# Worked designs: an antibody against a helix-turn-helix regulator

The target is a helix-turn-helix transcriptional regulator from Enterobacterales, shown here as a sequence that may be one domain of it. Proteins of this family typically bind DNA.

Target: MKISEKLRAIRKAEGLTQKKFCELSGLALSSLKNYEGGHKEPGLQIVKQVVNTPLFKKYTLWIMTDEIAPESGQISPVVAHSGPEETTSSHSGRKTG

The binder is an antibody Fv, a heavy and a light variable domain, each numbered sequentially from 1.

Starting design: VH: EVQLQQSGAELVKPGASVKLSCTASGFTSTLITLHWVKQRPEKGLEWIGRIAIQLGLIKYDPKFQDKATITADTSSNTAYLQLSSLTSEDTAVYYCAGKEGMRFAYWGQGTTLTVSS VL: DIQMTQSPASLSASVGETVTITCRASGNIGKLLAWYQQKQGKSPQLLVYNANNLADGVPSRFSGSGSGTQYSLKINSLQPEDFGSYYCQHNYRLPYTFGGGTKLEIK

In silico complex, binder last:
Amino acid sequence: MKISEKLRAIRKAEGLTQKKFCELSGLALSSLKNYEGGHKEPGLQIVKQVVNTPLFKKYTLWIMTDEIAPESGQISPVVAHSGPEETTSSHSGRKTG
Amino acid sequence: EVQLQQSGAELVKPGASVKLSCTASGFTSTLITLHWVKQRPEKGLEWIGRIAIQLGLIKYDPKFQDKATITADTSSNTAYLQLSSLTSEDTAVYYCAGKEGMRFAYWGQGTTLTVSS
Amino acid sequence: DIQMTQSPASLSASVGETVTITCRASGNIGKLLAWYQQKQGKSPQLLVYNANNLADGVPSRFSGSGSGTQYSLKINSLQPEDFGSYYCQHNYRLPYTFGGGTKLEIK
Repeated sequence: MKISEKLRAIRKAEGLTQKKFCELSGLALSSLKNYEGGHKEPGLQIVKQVVNTPLFKKYTLWIMTDEIAPESGQISPVVAHSGPEETTSSHSGRKTG
Repeated sequence: EVQLQQSGAELVKPGASVKLSCTASGFTSTLITLHWVKQRPEKGLEWIGRIAIQLGLIKYDPKFQDKATITADTSSNTAYLQLSSLTSEDTAVYYCAGKEGMRFAYWGQGTTLTVSS
Repeated sequence: DIQMTQSPASLSASVGETVTITCRASGNIGKLLAWYQQKQGKSPQLLVYNANNLADGVPSRFSGSGSGTQYSLKINSLQPEDFGSYYCQHNYRLPYTFGGGTKLEIK
């Protein structure tokens, strides 16, 4: 999963517009539009800026390594929505990727 | 397409060391994490550890901390597994694996290590 | 650390039969459970992730289920290509651990 796709997943998991995501993280809106549009991949400095935002700090491990540590408060966008003990809503749900 | 290409089979004597390699290609992410997994004949799979290559972040299962050393070369997207003080217990197939989300979707072909006197 | 207990260790079945393999985690793993198939001399191949999602290209005769600490893999109408070894594995936290495996053989 590309970093740009991870940023979009985080934004959607938090229920944020692109504008509000940028207001919280300090990113330029044009930069985020380029990342989510697939025109440019964010570098490490952009990732660092996002994860230093209090609301997004909980995704740091996931963005960097595709891992979680729920007992330490490190989660993924999927876990943020359903919690560690809830079932997914995908009973018949093949969403082919 | 994602590919994990591992180094060839090794036959080594007890007490020696060996260094296995895994080269990643075809990943769309600029951040690549490679995992090492051990499988002895007719035994289960054991997770050894992983390296986030570009970040140099390494984690081990505690039972392998004194046996295994994981390193990487970022310019070639290659991870290495060094095994020290080899014994017959180290005879196994060693896989490298890569994740897609919360799952090991990509596996190398495996490297057979035989430790024999 | 989370331990995975897989049963049975071996299983003999005929083509056309339905089999179930079970896996128990020593703690809640939040459905972050994968199943792998391994043919003799080959690398493991992902079958199921997140407990009940089929990986791309996996036949619909495979299904996964479970939550919390209890998980199952079901194979309906066994085909000759389904014989081999099966492993469960959790992705909840490091270290990752695998079940002990189930060797599925022709009866």

The site combines greasy and acidic ground. In the starting model, heavy L31 rests on target I3 and M64, heavy L55 on M64, and heavy T28 on K2. Heavy R50 forms a salt bridge with target E67, heavy K99 hydrogen-bonds to the backbone of D66, and heavy M102 covers I68. The light chain adds L32 against target I68, Y92 against P70, L94 against E67, and a salt bridge from R93 to E71.

Structures and effects alike are computed: each reported effect rests on how a structure prediction model rates the interface, and nothing here is measured. Each design is built on the incumbent, the best so far.

## Heavy L31V + light N91D

Heavy L31 (CDR-H1) lies against target I3 and M64; light N91 (CDR-L3) only grazes I68. What follows from a shorter aliphatic side chain at the first and a negative charge at the second?

Result: The modelled interface deteriorates sharply, and the incumbent stays. The model no longer places the binder reliably, so no new contacts can be read. Lost reach at V31 or a charge near greasy I68 could each contribute; the pair does not separate them.

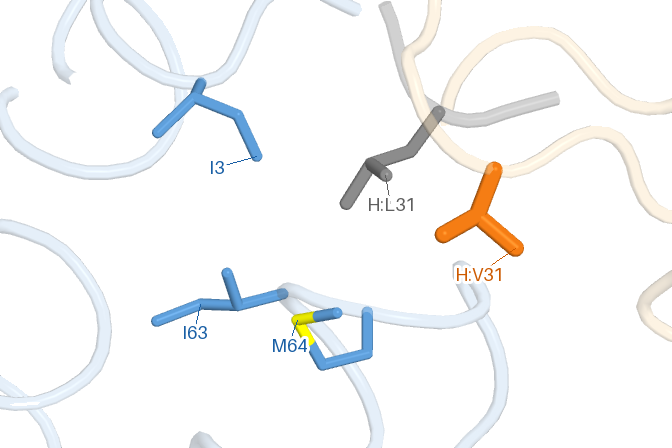
Heavy L31V near target I3, I63 and M64, with the old side chain gray, the new one orange and the target blue. Here and below, any dashes link polar atoms that lie close in one sampled model; a bond that most other predictions lack is treated as absent in the text.

## Heavy T28S

Heavy T28 (CDR-H1) sits against target K2. Does removing its methyl group matter?

Result: Nothing much changes in the modelled interface, so T28 remains in the incumbent. S28 still meets target K2, although the pose shifts. Serine is small and polar like threonine, which probably explains the tolerance.

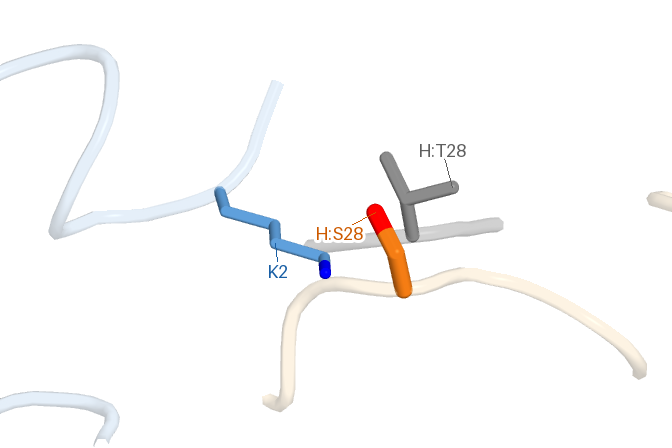
Heavy T28S beside target K2.

## Light G30A + light K31R

Neither light G30 nor light K31, both in CDR-L1, has a steady target contact. Can a methyl group and a different positive side chain find one?

Result: The modelled interface holds level; neither substitution is kept. A30 and R31 still lack steady contacts, while neighbouring light L32 gains one with target V79. K31R preserves the charge, so a small effect is unsurprising.

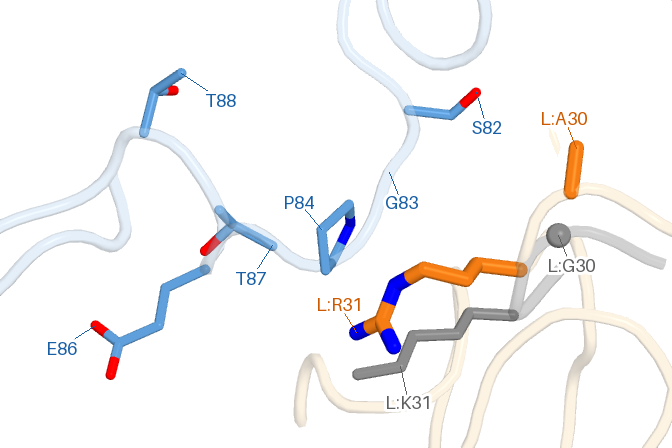
Light K31R and G30A near target S82, G83, P84, E86, T87 and T88.

## Heavy L55Y

Heavy L55 (CDR-H2) lies against target M64. How does a large aromatic side chain fare in its place?

Result: A sharp deterioration of the modelled interface leaves L55 in the incumbent. With no dependable pose, Y55's contacts cannot be described. Tyrosine's extra bulk is a likely reason.

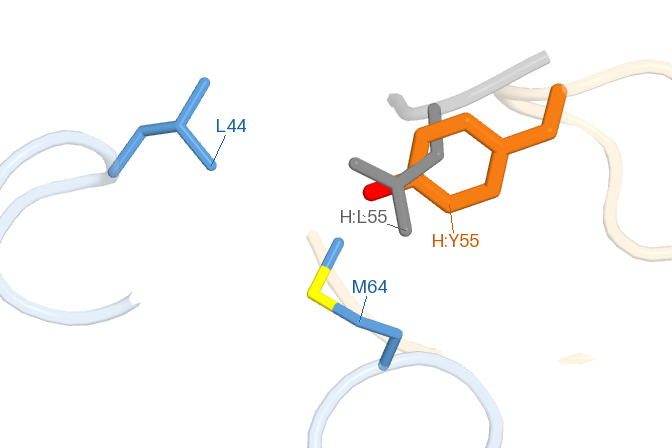
Heavy L55Y near target L44 and M64.

## Light N52R + light L94M

Light N52 (CDR-L2) has no steady target contact, whereas light L94 (CDR-L3) rests on target E67. What do a positive charge and a more flexible greasy side chain do here?

Result: The modelled interface deteriorates, and both substitutions are dropped. R52 finds no steady partner, and M94 still rests on target E67. The contacts do not explain the decline, nor can it be assigned to either change.

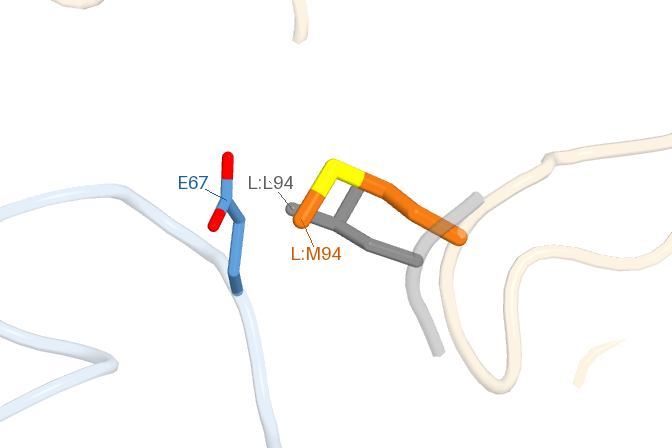
Light L94M beside target E67.

## Heavy I32S

Heavy I32 (CDR-H1) makes no steady target contact. Is it therefore free to become small and polar?

Result: No: the modelled interface deteriorates sharply, and I32 stays. The binder's placement becomes unreliable. Perhaps the greasy side chain supports the binder's own loop, but the target contacts cannot show this.

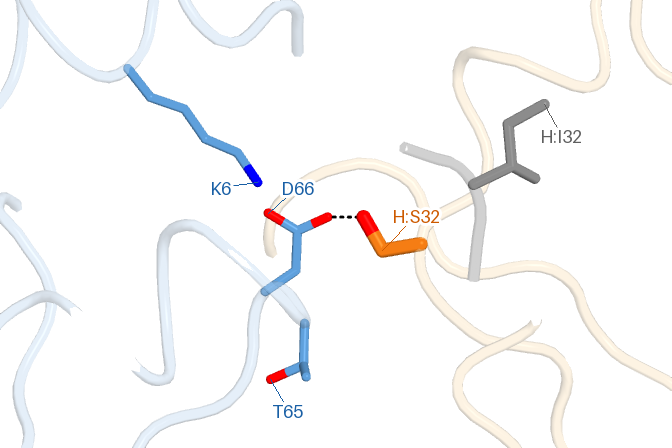
Heavy I32S near target K6, T65 and D66.

## Heavy T33V

Heavy T33 (CDR-H1) lightly touches target M64 and T65. What happens when its hydroxyl gives way to a methyl group, at nearly the same size?

Result: The modelled interface improves, and V33 enters the incumbent. It now rests firmly against target T65. A less polar side chain probably suits this close contact better.

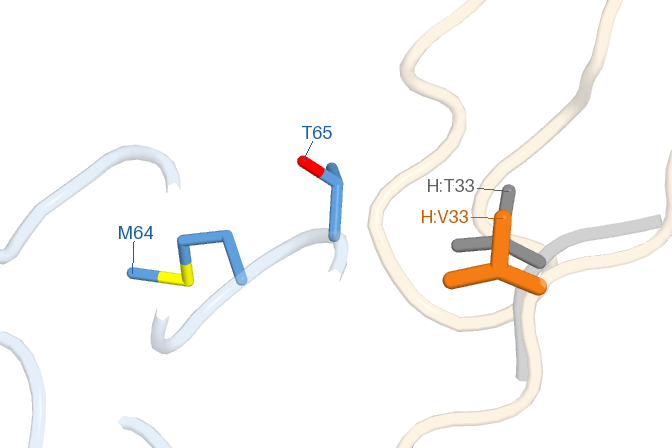
Heavy T33V near target M64 and T65.

## Heavy T28S + heavy T30Y

Heavy T28 touches target K2, and heavy T30, also in CDR-H1, brushes I3 and P42. How does the conservative change at 28 fare alongside a large aromatic at 30?

Result: With both substitutions the modelled interface improves, and both are carried forward. S28 keeps target K2. Y30 covers I3 and G43, and its side chain hydrogen-bonds to the backbone of P42 and L44. The pose shifts, costing heavy L31 its contact with I3 and heavy L55 its contact with L44. Y30's larger surface may outweigh those losses, though the substitutions were made together.

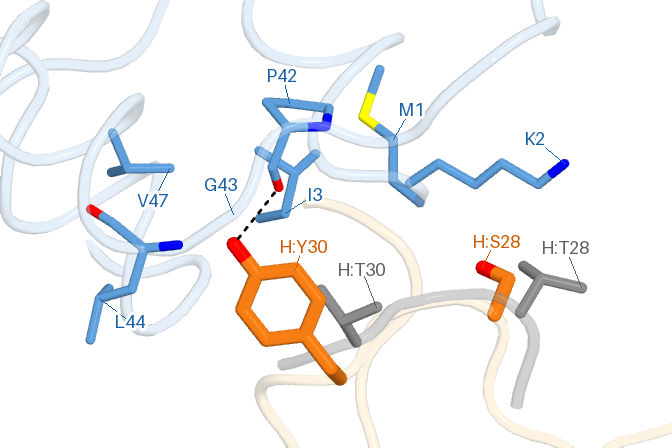
Heavy T30Y and T28S near target M1, K2, I3, P42, G43, L44 and V47.

## Heavy Q54V + heavy G101N

Heavy Q54 (CDR-H2) has no steady target contact; heavy G101 (CDR-H3) lightly touches D66. Can a greasy side chain at 54 and a polar one at 101 add anything?

Result: The modelled interface improves again, and V54 and N101 join the incumbent. V54 makes a light contact with target L44, while N101's backbone hydrogen-bonds to D66, as does that of heavy M102. Heavy L31 regains I3 and heavy L55 regains L44, but heavy S28 loses its firm contact with K2. The gain may come from this broader set of contacts; neither substitution can claim it alone.

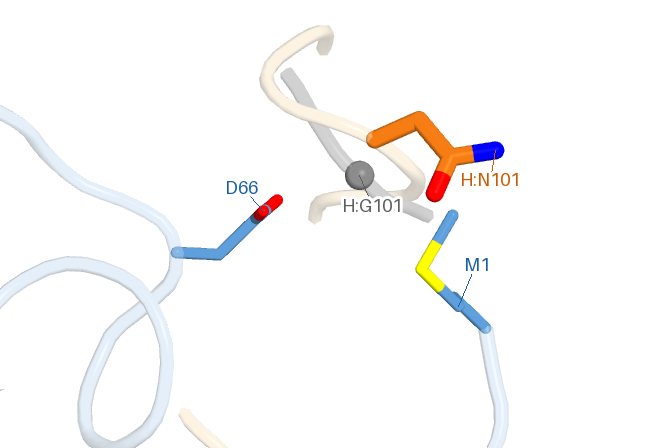
Heavy G101N near target M1 and D66.

## Heavy R103Y + light K31R

Heavy R103 (CDR-H3) lightly touches target D66, and light K31 does the same with S82. What if the first loses its charge and the second keeps it?

Result: The modelled interface is essentially unchanged, so R103 and K31 stay. Y103 and R31 have no steady target contacts, while heavy K99 now also rests against D66. The light contacts given up probably mattered little.

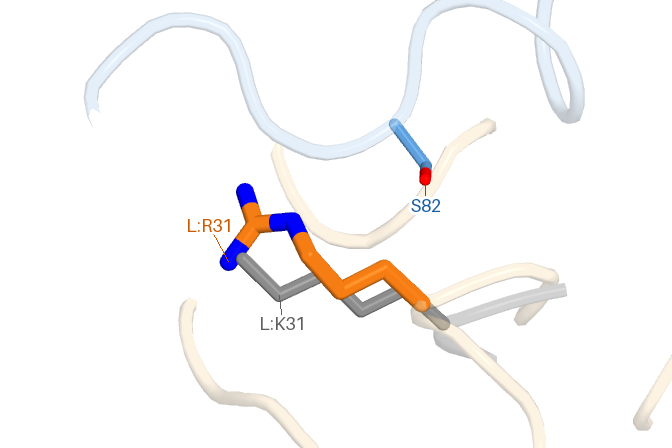
Light K31R near target S82.

## Light Y92E + light R93H

Light Y92 lies against target P70 and E71, and light R93 forms a salt bridge with E71. Can CDR-L3 exchange this aromatic and this positive charge for an acid and a histidine?

Result: The modelled interface deteriorates, and both original residues remain. E92 keeps P70 but not E71; H93 loses the salt bridge and only grazes I68. An acid near acidic E71 is a plausible cause, though the two changes are not separated.

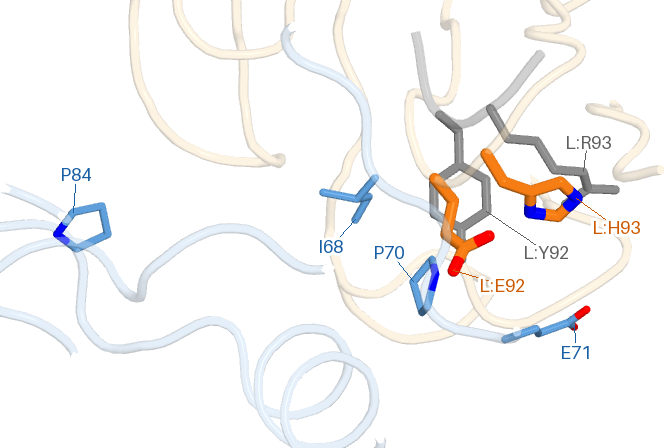
Light Y92E and R93H near target I68, P70, E71 and P84.

## Heavy L55I + heavy N101D

Heavy L55 rests on target L44 and M64, and heavy N101's backbone hydrogen-bonds to D66. Does a branched aliphatic serve at 55, and an acid at 101?

Result: The modelled interface stays about level, and neither substitution is adopted. I55 keeps both greasy contacts. D101 retains the backbone hydrogen bond and adds contact with target M1. The similar size and greasiness of isoleucine fit the result at 55.

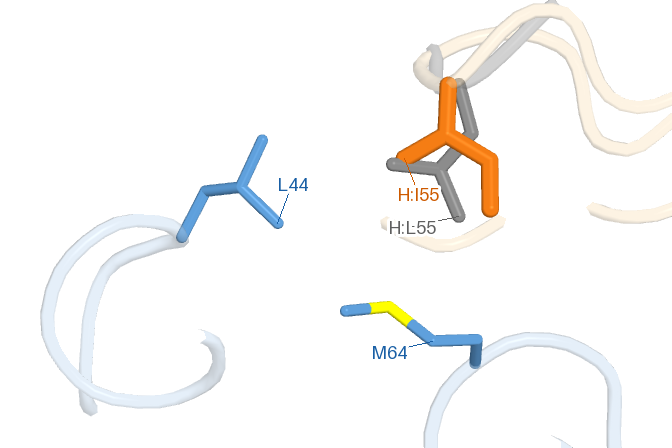
Heavy L55I near target L44 and M64.

## Heavy Y30F

Heavy Y30 covers target I3, G43 and L44, while its side chain hydrogen-bonds to the backbone of P42, G43 and L44. How much depends on the hydroxyl?

Result: Little, by this prediction: the modelled interface is about the same, and Y30 stays. F30 keeps the contacts with I3, G43 and L44 but loses the hydrogen bonds. The aromatic ring therefore seems to supply most of what counts.

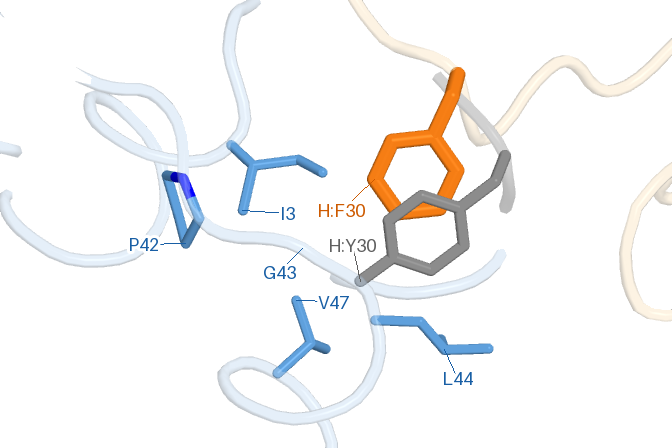
Heavy Y30F near target I3, P42, G43, L44 and V47.

## Light G30A + light R93Y

Light G30 has no steady target contact, while light R93 pairs with E71. Can an aromatic side chain stand in for the salt bridge?

Result: The modelled interface neither gains nor loses appreciably, so the incumbent keeps G30 and R93. A30 still has no steady contact. Y93 rests on P70 instead of pairing with E71. Elsewhere, heavy K99 gains a salt bridge with D66, the side chain of heavy N101 hydrogen-bonds to the backbone of M1, and light Y92 reaches I68; heavy M102 loses W62. New contacts may offset the lost charge pair.

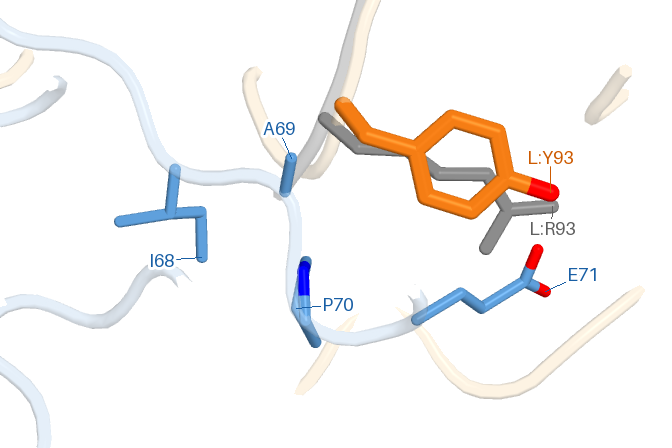
Light R93Y near target I68, A69, P70 and E71.

## Heavy S29T + heavy L55I

Heavy S29 (CDR-H1) rests on target I3, and heavy L55 on L44 and M64. Does an added methyl at 29 help when 55 is isoleucine?

Result: There is no clear change in the modelled interface, and the incumbent stands. T29 touches I3 only lightly, while I55 keeps L44 and M64. Both are modest changes in shape, in keeping with the small effect.

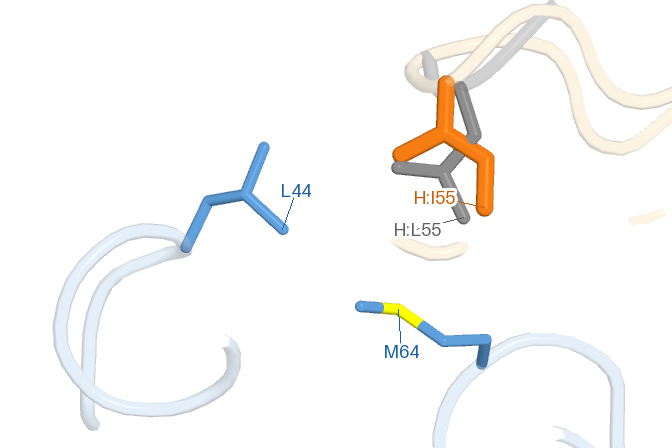
Heavy L55I near target L44 and M64.

## Light G30V

Light G30 still lacks a steady target contact. Can a larger greasy side chain make this position useful?

Result: The modelled interface comes out level, and G30 remains. V30 makes only a light contact with target G83, probably too little to matter.

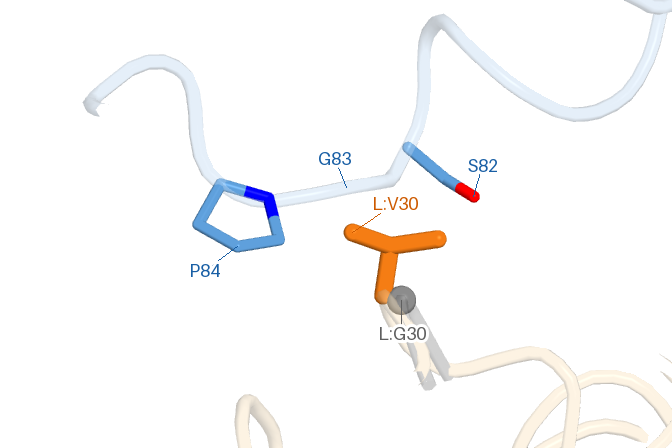
Light G30V near target S82, G83 and P84.

## Heavy S28L + heavy V33Y

Heavy S28 lightly touches target M1 and K2, and heavy V33 rests on T65. What do two larger side chains do to CDR-H1?

Result: The modelled interface deteriorates sharply, and S28 and V33 stay. L28 has no steady contact. Y33's side chain hydrogen-bonds to the backbone of T65 and meets E67, but the pose shifts. Light L32 and N50 gain V78, and light Y92 gains V79, while heavy Y30 loses I3 and its hydrogen bonds to P42 and G43. Added bulk may force that shift, though either substitution could be responsible.

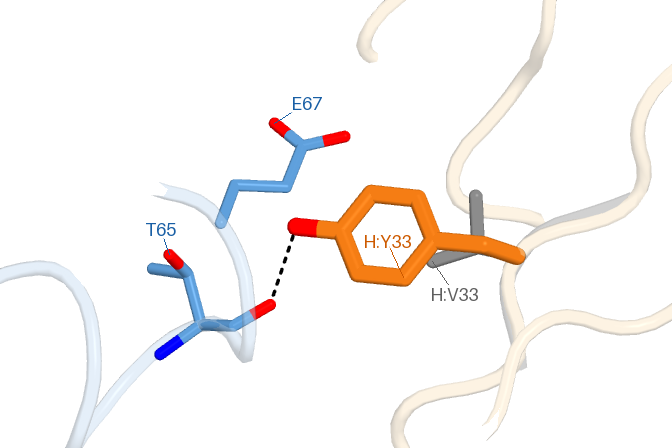
Heavy V33Y near target T65 and E67, with the old binder laid onto the new pose.

## The final design

The last incumbent is the overall best. It carries heavy T28S, T30Y, T33V, Q54V and G101N, and its modelled interface is far better than the starting one.

Final design: VH: EVQLQQSGAELVKPGASVKLSCTASGFSSYLIVLHWVKQRPEKGLEWIGRIAIVLGLIKYDPKFQDKATITADTSSNTAYLQLSSLTSEDTAVYYCAGKENMRFAYWGQGTTLTVSS VL: DIQMTQSPASLSASVGETVTITCRASGNIGKLLAWYQQKQGKSPQLLVYNANNLADGVPSRFSGSGSGTQYSLKINSLQPEDFGSYYCQHNYRLPYTFGGGTKLEIK

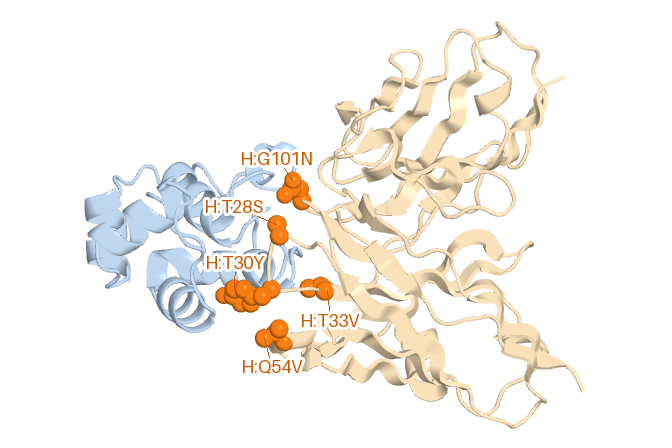
The whole final complex, target pale blue and binder pale orange, with side chains that differ from the start as orange spheres.

## What this target wants from a binder

The predictions favor a heavy chain that covers the greasy patch around target I3, L44 and M64. Position 30 suits a large aromatic: tyrosine arrives with an improvement, though alongside T28S, and phenylalanine does about as well. Position 55 favors a mid-sized aliphatic, leucine or isoleucine, over tyrosine. Leucine at 31 is the safer choice, although valine was tried only with a light-chain change. At 33, small, greasy valine is favored over threonine; tyrosine fares badly there, but only in company with S28L. Keep isoleucine at 32 even though it does not touch the target.

Acidic D66, E67 and E71 make positive side chains reasonable partners. Heavy R50 pairs with E67 and heavy K99 meets D66, but neither was varied. Light R93 pairs with E71, yet tyrosine holds level there, so that charge looks replaceable. Avoid combining glutamate at light 92 with histidine at 93. At heavy 101, asparagine and aspartate both keep a backbone hydrogen bond to D66, but each was tested with another change.

Light 30 and 31 offer little leverage: the changes tried there leave the prediction about level. Light L94 is best left alone for now, since L94M was tried only with N52R and that pair does worse.